The binder covers a mostly β-stranded face of a YbjN domain-containing protein from Neisseriaceae, where a hydrophobic patch lies among polar side chains and beside an acidic loop.

Target sequence: MANNAESTKKAITLYLNKKSLKYKYDEEINCFVLGFSNRNKPDVNFKLTISIQEDGDFIQFFSILKLHSSCNKIQESLFNENLTKKLIKWTILQEEKTAICFVDIFIDEEEEISYRKIDRALKTIQSSINSLTNLFLFD

Starting nanobody (VHH): EVQLVESGGGLVQPGRSLTLSCAASGSIDSDDIMGWYRQAPGKQRELVAAIILVLIQYADSVKGRFTISRDNAKNSIYLQMNSLRPEDTALYYCARIDYDEGIEYYWGQGTQVTVSS

The predicted pose of the binder on its target:
Amino acid sequence: MANNAESTKKAITLYLNKKSLKYKYDEEINCFVLGFSNRNKPDVNFKLTISIQEDGDFIQFFSILKLHSSCNKIQESLFNENLTKKLIKWTILQEEKTAICFVDIFIDEEEEISYRKIDRALKTIQSSINSLTNLFLFD
Amino acid sequence: EVQLVESGGGLVQPGRSLTLSCAASGSIDSDDIMGWYRQAPGKQRELVAAIILVLIQYADSVKGRFTISRDNAKNSIYLQMNSLRPEDTALYYCARIDYDEGIEYYWGQGTQVTVSS
């Protein structure tokens, strides 16, 4: 089976460097970890992880956010986001007061993940979190 | 005061199953990555399975045979190993990974799994 792990890592690295995005890479589990902030809402800070899986053919972009205990209608808001936004999916772990959003991308053997796919995944997660900031606790 | 204690290793015949457990001292943040790693004699340590909340990653060599799970109430993770093969023989480590100030791994002492007829 063809192994896309290095080409996928290189494609994502090139994207992040070209966008001047700071990241850390963990060689042991093949993931990038990035921090984001919102210039218009300086309290909004979150981590985004890009996980390279299945020999580089499956790429999962995700963020994990702590929920505000006082927010009503958290489930309704995340359910509506799932219904109305493309690519992104949200789930909630109520016992841990935690929400997860993710974008999953699968590529064929010997296919290179495109800049546009990486760019859209990151922007989709960022936009969705920024539109829902009232649901979350930020540092 | 990060302590990870693995248990459940042993000697088993090929094709059999084992369940490994890892109990963590103190509270585990839900956004910390937990995982199982293994090291066979003369080889480098390798990822077996990692879990962050419900998001799971497996090494290709164990996919379909091994299942990682997490019980936050018990501060524990588990590795169900089915259809064991001799090449699964290794010292299995539980790990907690923290990215807040770099990449920090907190390791247990390991539990030996030996698959031999």

Numbering is sequential along each chain, with no antibody scheme applied. Initially, CDR2 lies across target F62, I64, L93 and I100, while CDR3 meets target K24, D26 and V33. Target I29, in the loop, sits against binder I33 and L47. All structures and binding effects described here are computed, and none has been measured in the laboratory.

## Variant 1: position 50

Replacing A with W at position 50 is predicted to be beneficial. In CDR2, the alanine only grazes target I29, whereas the indole packs against it, and binder Y37 and I97 join in. The gain probably comes from enclosing this hydrophobic side chain more fully. W50 enters the running best.

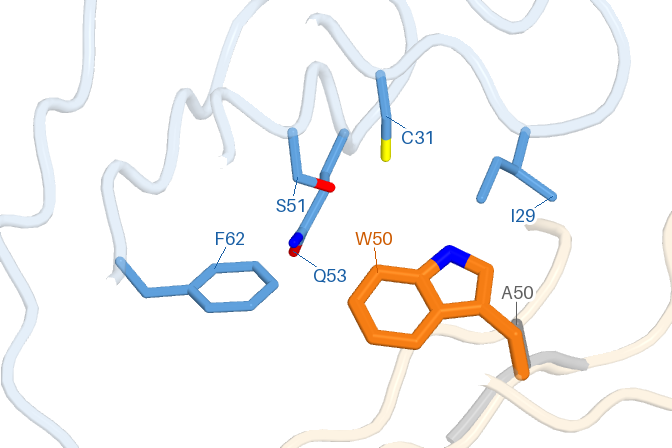
A to W at position 50, with the old side chain gray, the new one orange, and target residues including I29 and C31 blue. These views use one predicted model apiece and draw its polar contacts as dashes; some don't hold up in repeat predictions, and the text doesn't count them.

## Variant 2: positions 50 and 103

Combining W to A at position 50 with I to V at position 103 is predicted to be strongly deleterious. In the running best, W50 covers target I29, and I103 in CDR3 touches target K24 and D26. Both side chains shrink, but no reliable pose emerges to show the consequences. Neither replacement is kept.

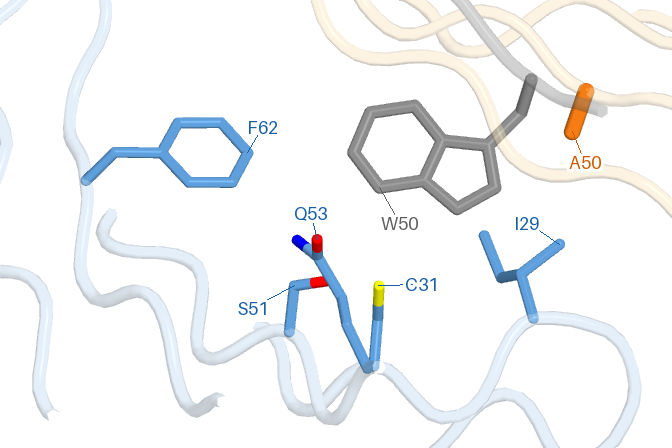
W to A at position 50, with target I29, C31 and F62.

## Variant 3: positions 99 and 103

With Y to F at position 99 and I to V at position 103, the nanobody is predicted to bind more tightly. Losing the hydroxyl costs CDR3 a hydrogen bond to target D26, but F99 adds packing against target K24 and I29 to that against D26 and V33. V103 retains target D26 and releases K24. Meanwhile, W50 reaches target C31, and binder Y37 leaves target I29. Broader ring packing may outweigh the lost bond, although the two effects cannot be separated. Both replacements carry forward.

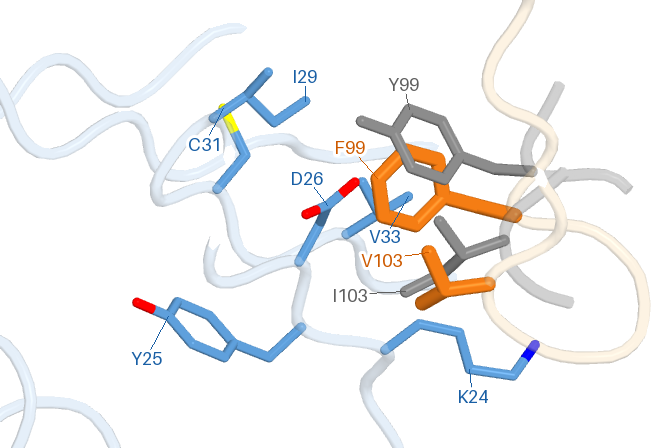
Y to F at position 99 and I to V at position 103, with target K24, D26, I29 and V33.

## Variant 4: position 52

I to T at position 52 is predicted to be very damaging. The CDR2 isoleucine spans target F62 and I64, while threonine hardly reaches F62, and neighboring V54 shifts from target L93 onto this patch. A smaller, polar side chain seems a poor cover for so hydrophobic a surface, and I52 stays.

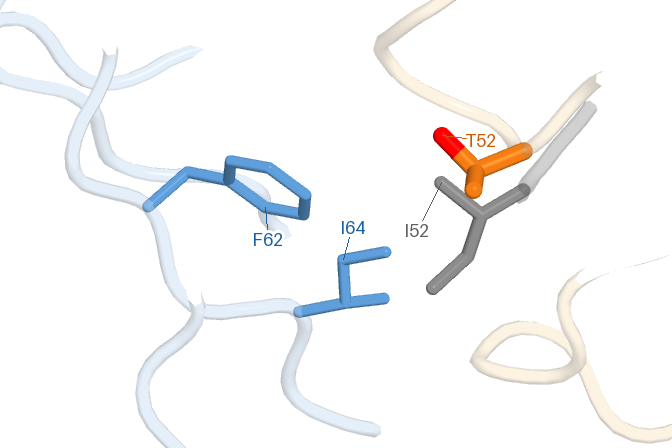
I to T at position 52, beside target F62 and I64.

## Variant 5: position 57

The variant with Q to K at position 57 is predicted to bind far more weakly. Binder Q57, in CDR2, hydrogen-bonds to target Q53. Lysine adds a charge and cannot accept a hydrogen bond, which may matter, but the new pose is too uncertain to tell. The running best is unchanged.

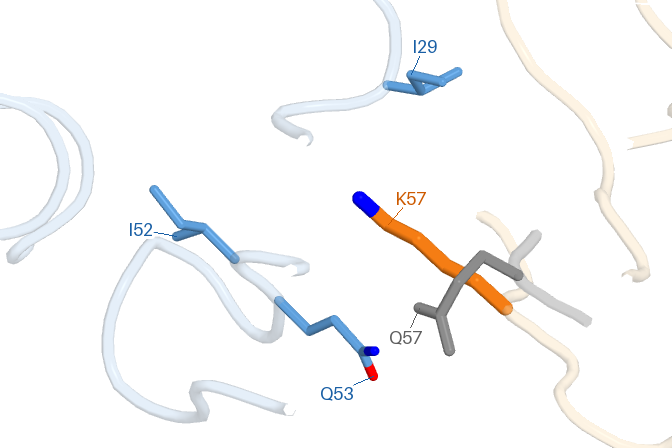
Q to K at position 57, near target I29, I52 and Q53.

## Variant 6: positions 30 and 56

Together, S to Q at position 30 and I to T at position 56 are predicted to be advantageous. Position 30, in CDR1, goes from brushing target K66 and T98 to brushing I64 and T98. Position 56, in CDR2, has no stable contact either way. Binder D31 trades packing against target I64 for a salt bridge with K47, while F99 and D100 lose backbone hydrogen bonds to target K24. These mixed changes offer no clear explanation. Both replacements join the running best.

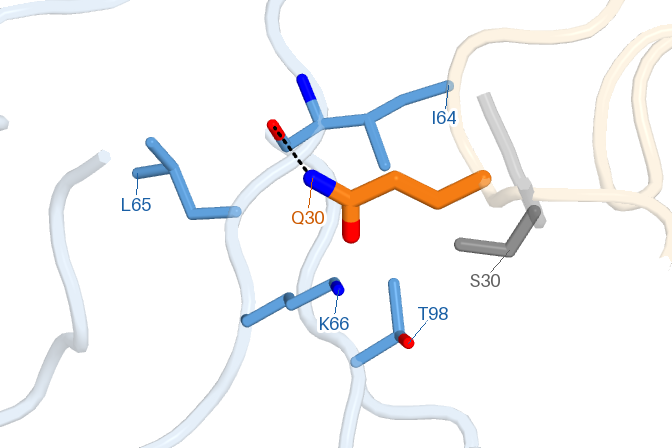
S to Q at position 30, with target I64, K66 and T98.

## Variant 7: positions 30 and 57

Pairing Q to A at position 30 with Q to K at position 57 is predicted to be highly deleterious. A30 loses the glutamine's light contacts. K57 still lies against target Q53, but its hydrogen bond moves to the backbone of target I52. Given its effect alone, lysine is the likelier cause, and the pair is dropped.

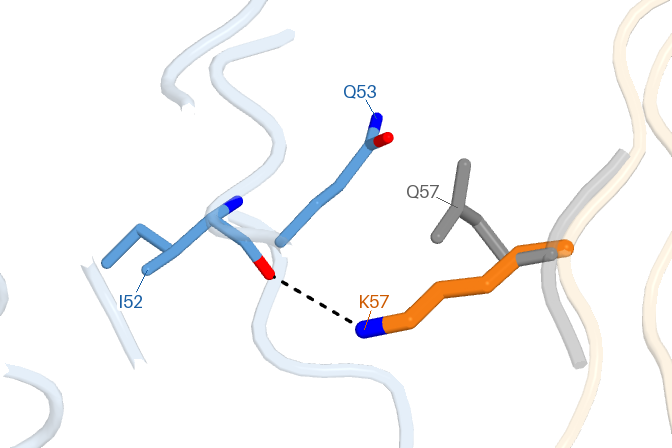
Q to K at position 57, with target I52 and Q53.

## Variant 8: positions 50 and 99

Much weaker binding is predicted for W to M at position 50 with F to M at position 99. M50 keeps target I29 but loses C31, and M99 exchanges target I29 for Y25. The pose shifts, and binder Q57 loses its hydrogen bond to target Q53. Flexible chains may brace the loop less well than the rings, which both stay.

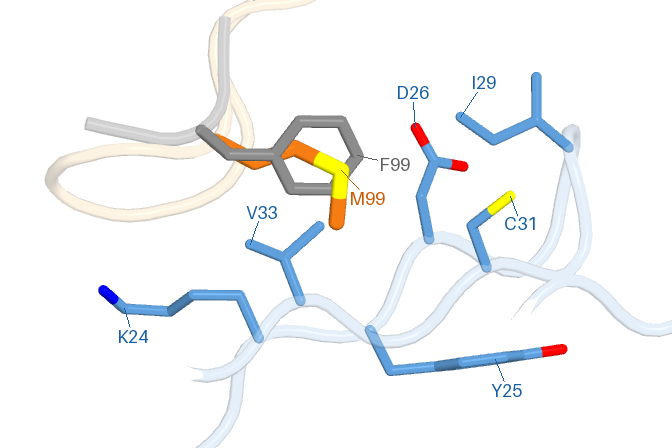
F to M at position 99, among target K24, Y25, D26, I29 and V33.

## Variant 9: positions 31 and 105

D to L at position 31 plus Y to R at position 105 is predicted to be deleterious. In CDR1, leucine gives up the salt bridge to target K47 and touches I64. In CDR3, arginine replaces tyrosine's packing and hydrogen bond at target D26 with salt bridges to D26 and E28. The added charge pairing apparently fails to repay the losses, and neither replacement is retained.

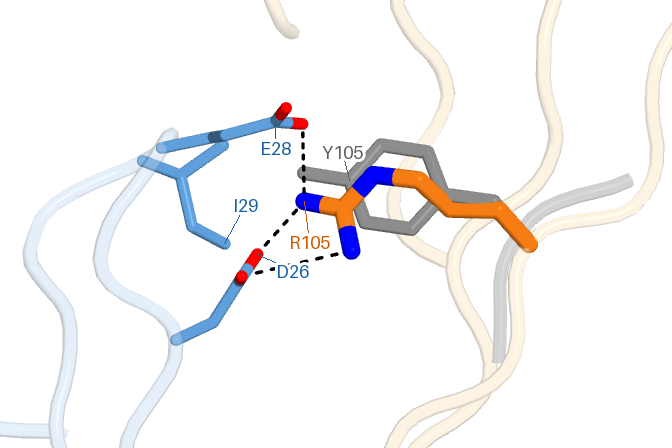
Y to R at position 105, beside target D26, E28 and I29.

## Variant 10: positions 30 and 52

Changing Q to S at position 30 and I to N at position 52 is predicted to be severely damaging. S30 makes only glancing contacts, as Q30 does. N52 keeps target F62 but loses I64, and binder L53 loses target I100. As with threonine, polarity over the hydrophobic patch is a plausible cause. The running best stands.

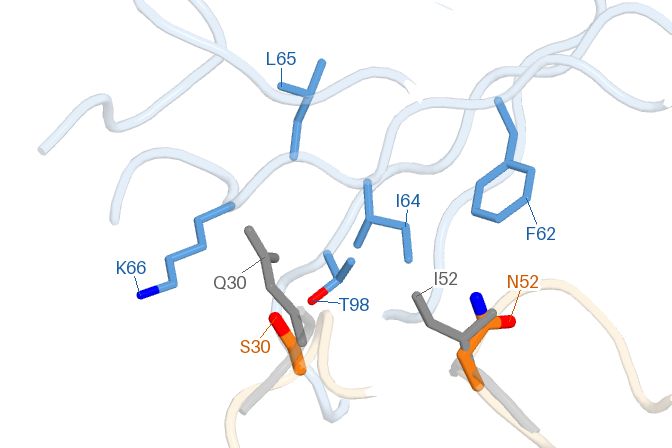
Q to S at position 30 and I to N at position 52, with target F62, I64, K66 and T98.

## Variant 11: positions 29 and 55

With D to Y at position 29 and L to F at position 55, the binder is predicted to bind more weakly. Neither residue at CDR1 position 29 engages the target consistently. In CDR2, F55 extends beyond target F62 to Q60 and I100, while binder L53 loses target T98. The ring may crowd its neighbors, though the lost charge could also matter. Both replacements are discarded.

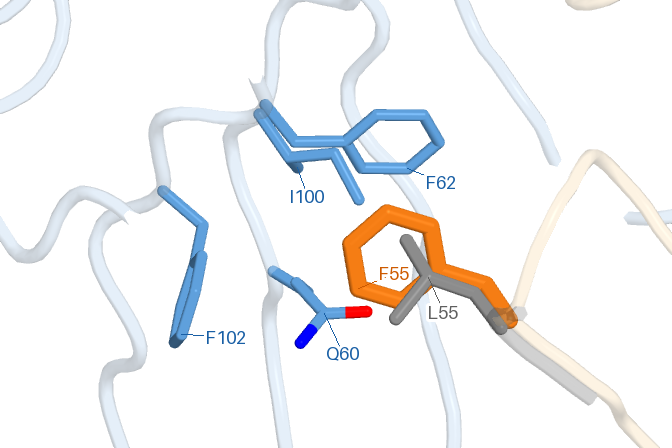
L to F at position 55, with target Q60, F62 and I100.

## Variant 12: positions 30 and 50

Q to S at position 30 alongside W to A at position 50 is predicted to be strongly deleterious. Position 30 still skims target I64 and T98. Alanine, however, loses target C31 and scarcely reaches I29, and binder Q57 switches its hydrogen bond from target Q53 to S51. Removing the indole probably dominates. Q30 and W50 remain.

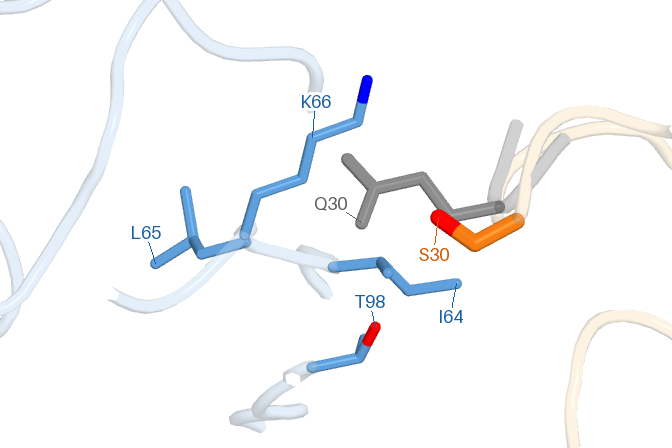
Q to S at position 30, near target I64, K66 and T98.

## Variant 13: position 53

L to A at position 53 is predicted to be beneficial. The CDR2 leucine touches target I64, L93, T98 and I100, whereas alanine touches only I64. Binder D31 also returns to target I64, giving up its salt bridge with K47. Lost contacts do not explain a gain, though a smaller residue might let the loops settle with less strain. A53 is carried forward.

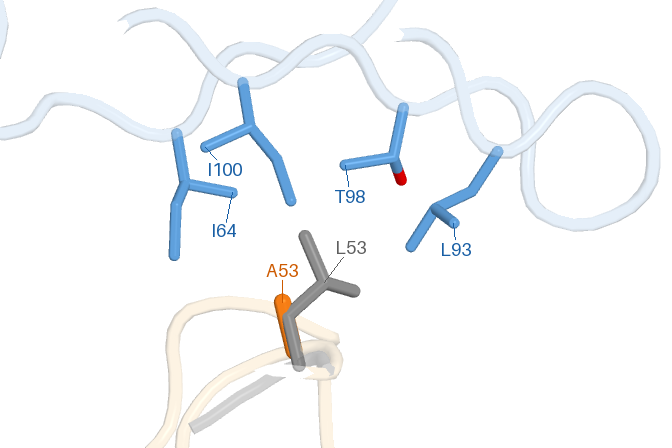
L to A at position 53, among target I64, L93, T98 and I100.

## Variant 14: position 99

Replacing F with I at position 99 is predicted to be damaging. The ring lies against target K24, D26, I29 and V33, but isoleucine leaves that site and merely grazes target K47. A β-branched side chain seems unable to stand in for the flat ring, so F99 stays.

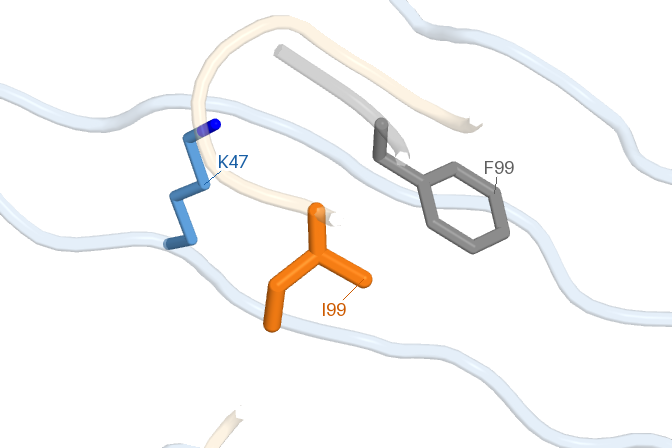
F to I at position 99 near target K47, with the old binder laid onto the new pose.

## Variant 15: position 55

L to I at position 55 is predicted to be neutral. Both isomers rest against target F62, suggesting that branching matters little at this spot. The running best keeps leucine.

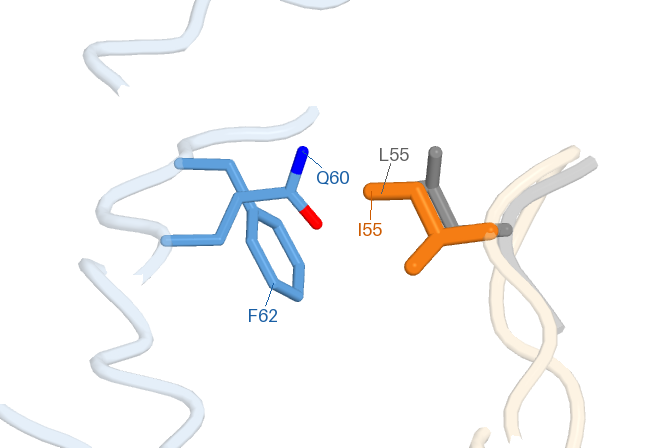
L to I at position 55, beside target Q60 and F62.

## Variant 16: position 50

After W to L at position 50, the nanobody is predicted to bind much more weakly. Leucine reaches target I29 but misses C31. Binder I52 also loses target I64, and Q57 bonds to target S51 instead of Q53. Hydrophobicity alone appears insufficient, perhaps because the indole's bulk also positions the rest of CDR2. W50 is retained.

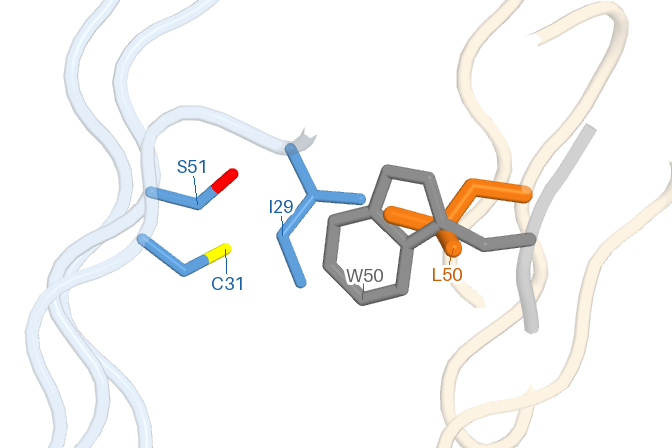
W to L at position 50, with target I29, C31 and S51.

## Variant 17: position 52

I to Q at position 52 is predicted to be deleterious. Glutamine preserves contact with both target F62 and I64, which may explain a milder penalty than with threonine. It still puts an amide against nonpolar side chains, presumably at a desolvation cost, and is not adopted.

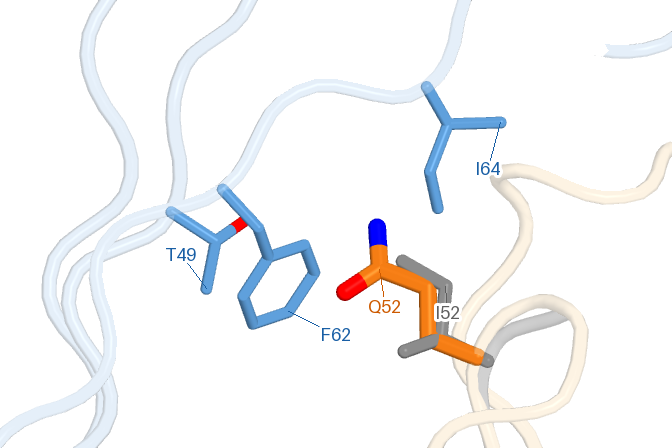
I to Q at position 52, with target T49, F62 and I64.

## What this target wants

The overall best is variant 13, which carries Q30, W50, A53, T56, F99 and V103. It is predicted to bind far more tightly than the starting nanobody, through a confidently modelled interface.

Final sequence: EVQLVESGGGLVQPGRSLTLSCAASGSIDQDDIMGWYRQAPGKQRELVAWIIAVLTQYADSVKGRFTISRDNAKNSIYLQMNSLRPEDTALYYCARIDFDEGVEYYWGQGTQVTVSS

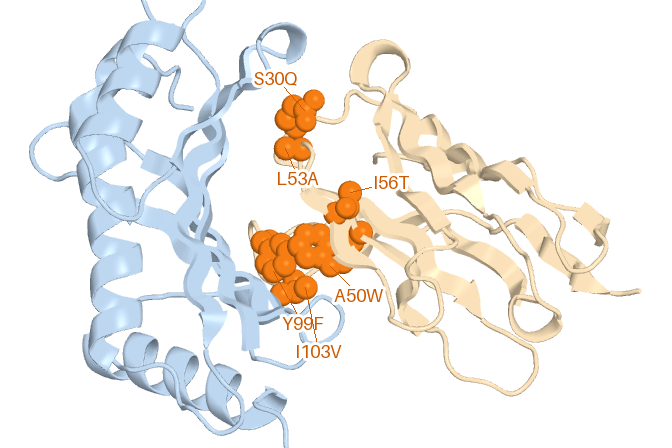
The final complex, with the target pale blue, the binder pale orange and side chains that differ from the start as orange spheres.

The predictions favor aromatic rings around target I29: tryptophan at binder position 50, reaching target C31, and phenylalanine at 99, reaching target K24, D26 and V33. Over target F62 and I64, they favor modest aliphatic side chains, with isoleucine at binder position 52, alanine at 53, and leucine or isoleucine at 55. Around this core, the best model pairs binder Q57 with target Q53 and Y105 with target D26, while binder D29 and D100 form salt bridges with target K66 and K47, respectively.

They argue against smaller residues at binder position 50, polar ones at 52, lysine at 57 and loss of the ring at 99. Extra contacts or salt bridges do not by themselves bring tighter predicted binding.